The target, an RNA pseudouridine synthase from an unclassified Pseudonocardia (possibly one domain of it): MGDVATDSDLAEGEVPTLWDRMHAAGLSAERIAVHAEANAIALDGELVRDLDRPAPPVTRWHFVGR

The starting binder, an antibody Fv: VH: DVHLQESGPGLVKPSQSLSLTCYVTGYSITYDEDDTWIRQFPGNKLEWMGYITRSGGTSYNPSLKNRISITRDTSKNQFFLKLNSVTAEDTASYYCAALFVEEEVLQYYWGQGTTLTVSS VL: QIVLTQSPAIMSASPGEKVTLTCSASSTIKDGSVYWYQQKPGSSPKLWIYSTSKLASGVPARFSGSGSGTSYSLTISSLEAEDGASYFCHQDSDPPQTFGGGTKLEIK

The site centres on two helical stretches of the target, around R21–A25 and A29–H35, and the G26–S28 loop between them. Target W61 and F63 add an aromatic surface on a strand.

Binder residues are always marked heavy or light, and numbering runs sequentially along each chain rather than by an antibody scheme. Each candidate is compared with the reference, the best design so far. Every structure and every effect on binding here is a computational prediction, not a measurement.

## Light D31→N

Problem: Does light D31→N bind more tightly or more loosely than the reference?

Solution: More loosely, the prediction says. Light D31 hydrogen-bonds to the backbone of target A29. Asparagine keeps the main-chain bond to target H23 and adds packing against target W19 and H23, but loses the A29 bond. Since A29 begins a helix, where negative charge is often welcome, aspartate may be the better fit.

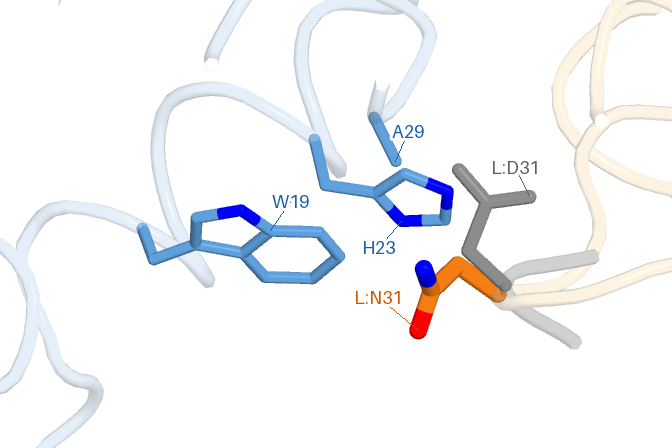
Light D31→N beside target W19, H23 and A29, with the old side chain gray, the new one orange and target residues blue. Dashes in these pictures mark polar contacts in a single prediction; the discussion ignores those that don't recur across predictions.

## Light Y35→L

Problem: Would light Y35→L be preferred for engaging the target?

Solution: No, neither design is predicted to bind better, so tyrosine stays. Leucine gives up the hydrogen bond to the backbone of target G26 and finds no lasting contact in its place. That bond appears dispensable.

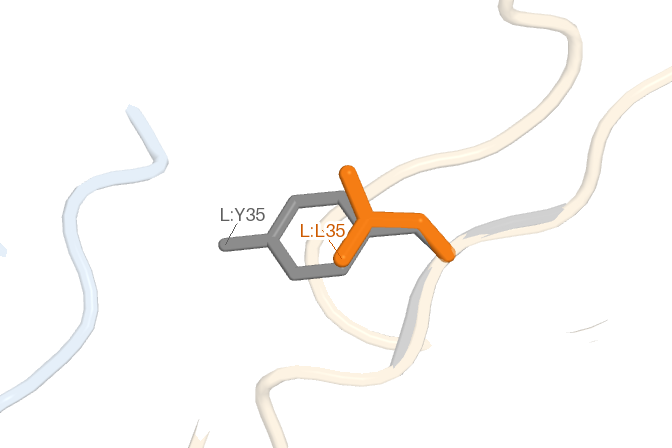
Light Y35→L, with no target residue near enough to draw.

## Light K54→M

Problem: Does light K54→M reduce affinity?

Solution: Yes, it reduces the predicted affinity. Lysine donates a hydrogen bond to the backbone of target A24. Methionine is similarly long but lacks the charged amine and makes no stable contact, which probably explains the loss.

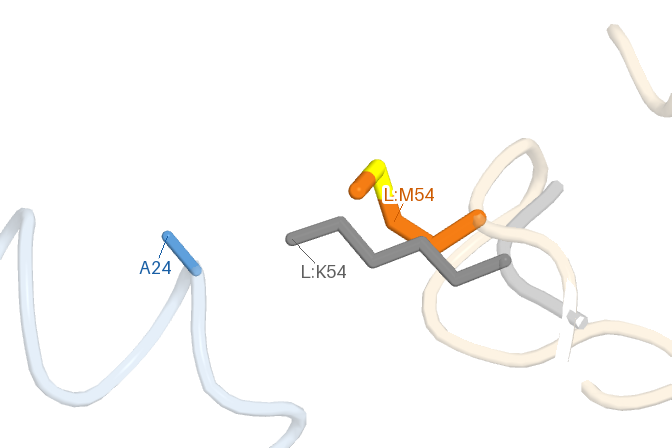
Light K54→M beside target A24.

## Heavy L106→I/light Y35→E

Problem: Does heavy L106→I/light Y35→E damage the interface?

Solution: Yes, binding is expected to suffer. Isoleucine preserves leucine's main-chain bond to target A25 and its contact with G26, and also reaches target L27. Glutamate loses tyrosine's bond to target G26. Light Y35→L lost that bond harmlessly, so the new charge or isoleucine's branching may be responsible, but this pair cannot separate them.

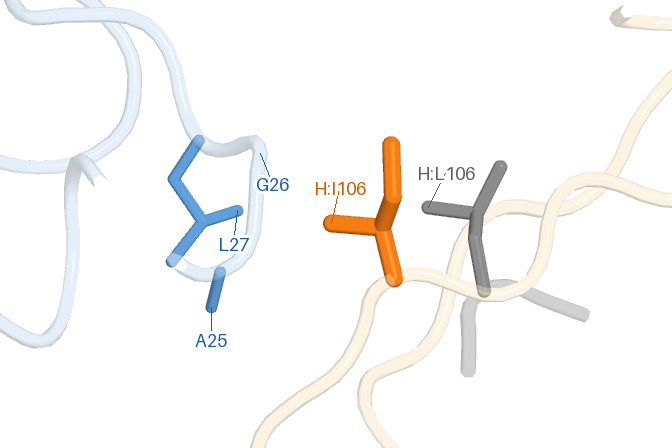
Heavy L106→I beside target A25, G26 and L27.

## Heavy D34→Y/light D31→I

Problem: Should heavy D34→Y/light D31→I bind worse than the reference?

Solution: Yes, it is predicted to bind far worse. In the reference, heavy D34 forms a salt bridge with target R31, and light D31 bonds to target H23 and A29. Both acids become larger, uncharged residues. The candidate cannot be placed reliably on the target, so its contacts are unknown, as is each substitution's share of the loss.

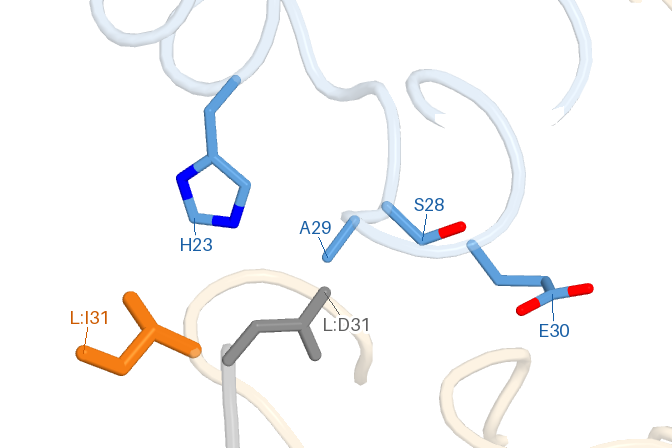
Light D31→I overlaid on the reference pose, beside target H23, S28, A29 and E30.

## Heavy Y51→F/light S93→F

Problem: How does heavy Y51→F/light S93→F alter the interaction?

Solution: The computed interaction is diminished. Heavy Y51 only grazes target R31, as light S93 does target E30. One substitution removes a hydroxyl and the other adds a bulky ring, but the resulting pose is too uncertain for contacts to explain the outcome.

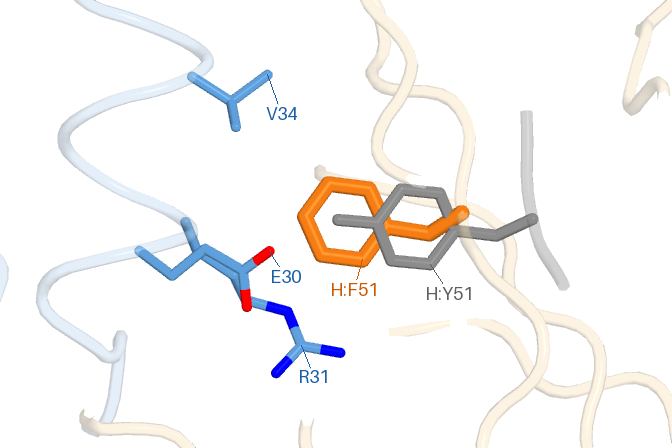
Heavy Y51→F beside target E30, R31 and V34.

## Light D31→Y

Problem: Does light D31→Y tighten or loosen binding?

Solution: It is predicted to loosen it. Tyrosine rests against target H23 but loses both of aspartate's hydrogen bonds. Nearby, light S33 and light D92 each lose a contact with target S28. As with asparagine, extra packing seems a poor exchange for the bond to target A29.

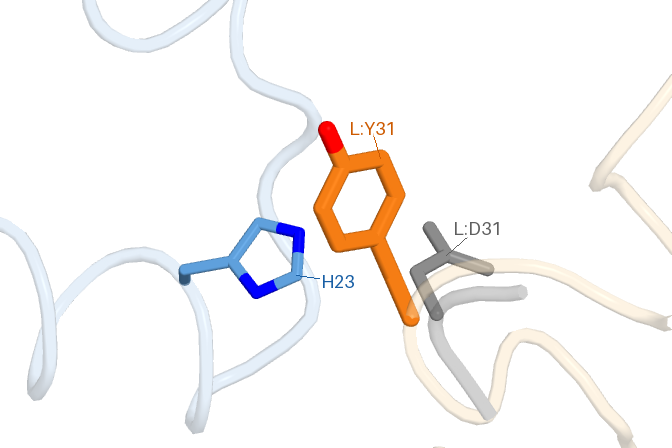
Light D31→Y beside target H23.

## Light Y35→R

Problem: Would light Y35→R be preferred over the reference?

Solution: No, the reference is predicted to bind better. Arginine drops the bond to target G26 and puts a positive charge near target R31, while several contacts elsewhere disappear. Because neutral leucine is tolerated here, repulsion is a likelier cause than the missing G26 bond.

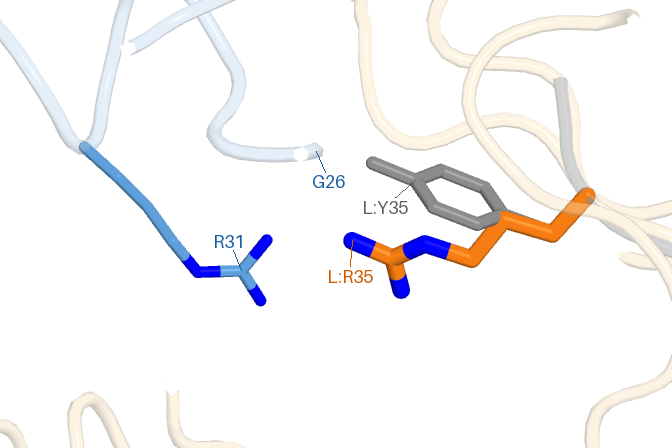
Light Y35→R beside target G26 and R31.

## Heavy S59→V

Problem: Does heavy S59→V reduce affinity?

Solution: No, it raises the predicted affinity. This CDR-H2 serine has no lasting contact, whereas valine settles against target V34, a natural pairing of nonpolar side chains. Heavy E33 and heavy T53 also gain contacts with target H35, and heavy R54 bonds to the backbone of target F63, suggesting that the region seats better. This candidate becomes the reference.

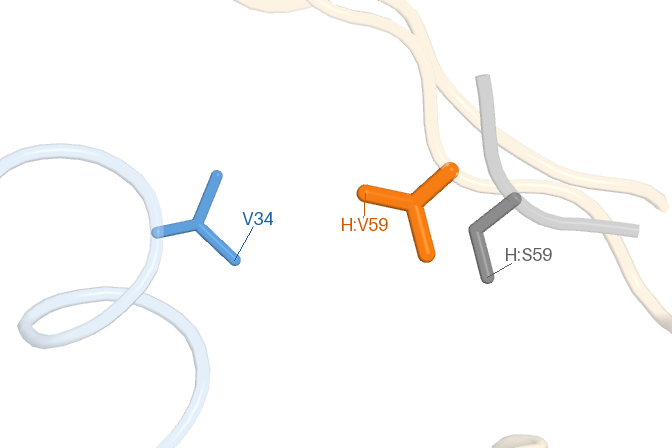
Heavy S59→V beside target V34.

## Heavy L106→Q

Problem: Does heavy L106→Q damage the interface?

Solution: Yes, predicted binding suffers badly. This CDR-H3 leucine lies against target G26 and bonds backbone to backbone with target A25. With glutamine, no dependable pose emerges. Glutamine could in principle make the same backbone bond, so the nonpolar side chain may be what holds the loop in position.

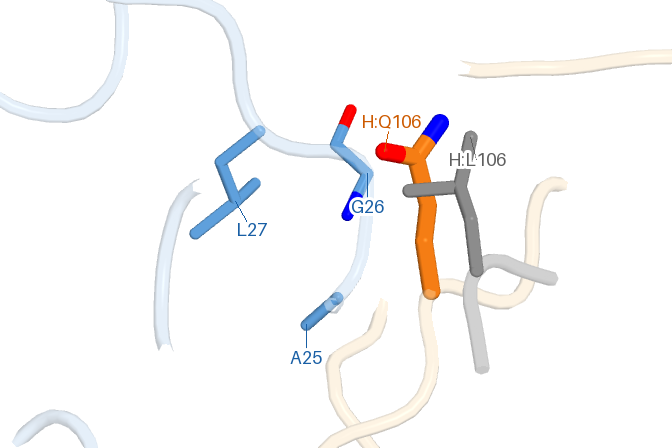
Heavy L106→Q beside target A25, G26 and L27.

## Light S51→R

Problem: Should light S51→R bind worse than the reference?

Solution: Yes, worse by the prediction. Serine just brushes target H23 and G26, while arginine presses against both and hydrogen-bonds to the side chain and backbone of H23. These added contacts do not explain the decline, though confining a large charged residue may carry a cost.

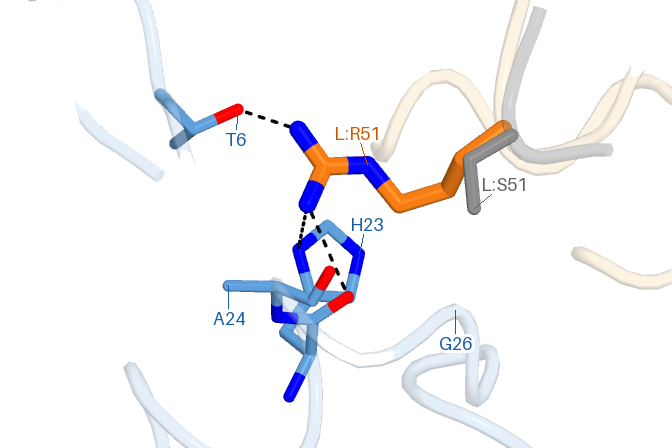
Light S51→R beside target T6, H23, A24 and G26.

## Heavy S55→A/heavy G57→V

Problem: How does heavy S55→A/heavy G57→V alter the interaction?

Solution: The computed interaction is enhanced. Alanine, like serine before it, only skims target A40 and V64–R66. Valine gives heavy 57 a contact that glycine lacks, joining heavy V59 against target V34. That nonpolar packing is a plausible cause, although neither substitution is tested alone. Both enter the reference.

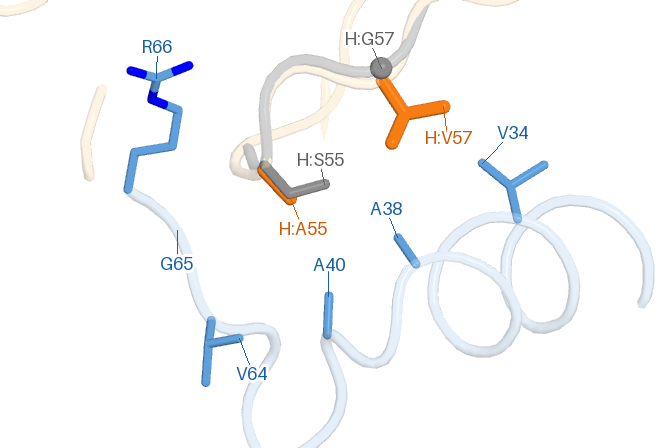
Heavy S55→A/heavy G57→V beside target V34, A38, A40 and V64–R66.

## Heavy V105→S

Problem: Does heavy V105→S bind more tightly or more loosely?

Solution: Neither; it is predicted to bind about as well. Both residues make only glancing contact with target A25, so polarity here seems to matter little. The reference keeps valine.

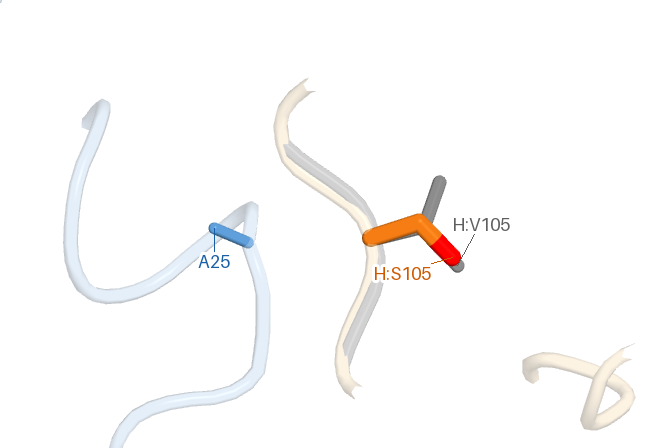
Heavy V105→S beside target A25.

## Light G32→D

Problem: Would light G32→D be preferred for engaging the target?

Solution: No, modelled binding is about equal, and glycine stays. Neither residue holds a steady contact, so the added charge apparently finds no partner on the target.

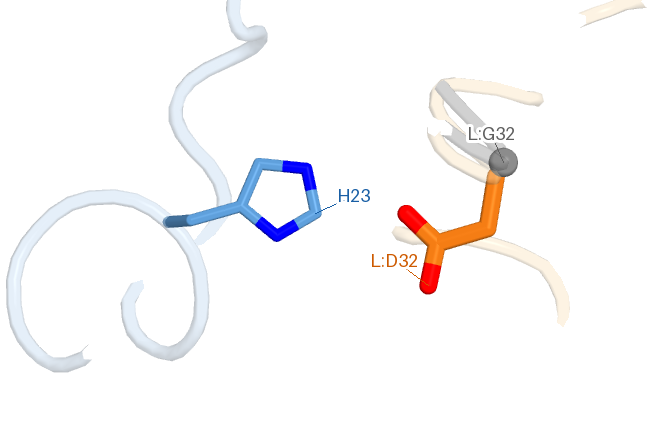
Light G32→D near target H23.

## Heavy Y51→I/heavy E104→Y

Problem: Does heavy Y51→I/heavy E104→Y reduce affinity?

Solution: Yes, predicted affinity falls. Heavy Y51 now lies against target R31 in the reference, and isoleucine hardly reaches it. At heavy 104, tyrosine trades glutamate's salt bridge with target R21 for a hydrogen bond and loses the bond to target W61. Either substitution, or both, could account for the drop.

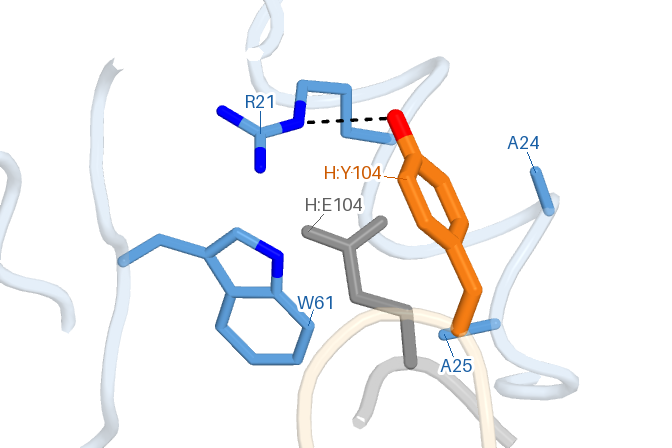
Heavy E104→Y beside target R21, A24, A25 and W61.

## Heavy D34→V

Problem: Does heavy D34→V damage the interface?

Solution: No, it is expected to benefit binding. Valine gives up the salt bridge with target R31 and scarcely touches the target. Neighbouring heavy E33 takes over the bridge, adding a hydrogen bond to target H35 and packing against target L27, while heavy V101 loses contact with target A25 and L27. One well-placed acid may serve better here than two adjacent ones. The substitution is kept.

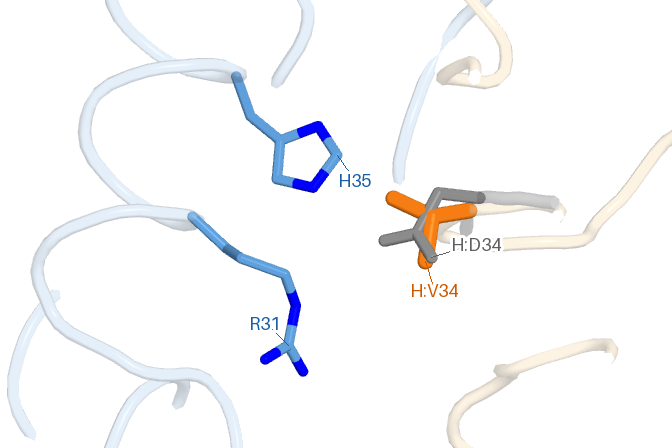
Heavy D34→V beside target R31 and H35.

## The resulting design

The best design overall carries heavy D34→V/S55→A/G57→V/S59→V and an unchanged light chain. It is predicted to bind far better than the start, with a confidently modelled interface.

Its sequence: VH: DVHLQESGPGLVKPSQSLSLTCYVTGYSITYDEVDTWIRQFPGNKLEWMGYITRAGVTVYNPSLKNRISITRDTSKNQFFLKLNSVTAEDTASYYCAALFVEEEVLQYYWGQGTTLTVSS VL: QIVLTQSPAIMSASPGEKVTLTCSASSTIKDGSVYWYQQKPGSSPKLWIYSTSKLASGVPARFSGSGSGTSYSLTISSLEAEDGASYFCHQDSDPPQTFGGGTKLEIK

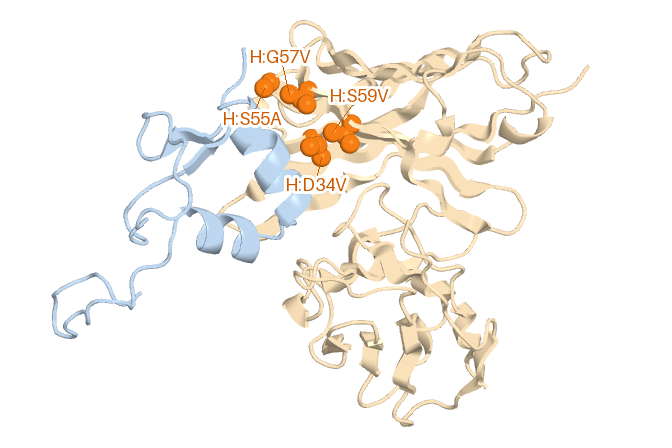
The whole final complex, with the target pale blue, the binder pale orange and side chains that differ from the start as orange spheres.

## What this target wants

The predictions favor compact nonpolar side chains at heavy 59 and probably heavy 57, covering target V34. Around target R31, they favor acids at heavy 33 and light 92, with valine over aspartate at heavy 34. Tyrosine at heavy 51 and glutamate at heavy 104, which meets target R21 and W61, look worth keeping, although both are changed only in pairs.

Along target H23–A29, the predictions favor residues that bond to exposed backbone: aspartate at light 31, lysine at light 54 and leucine at heavy 106. Light 35 accepts tyrosine or leucine, and heavy 105 and light 32 tolerate the substitutions tried.

They disfavor replacing light D31, removing the amine at light 54, glutamine at heavy 106, and arginine at light 35 or light 51, even where the substitution adds contacts.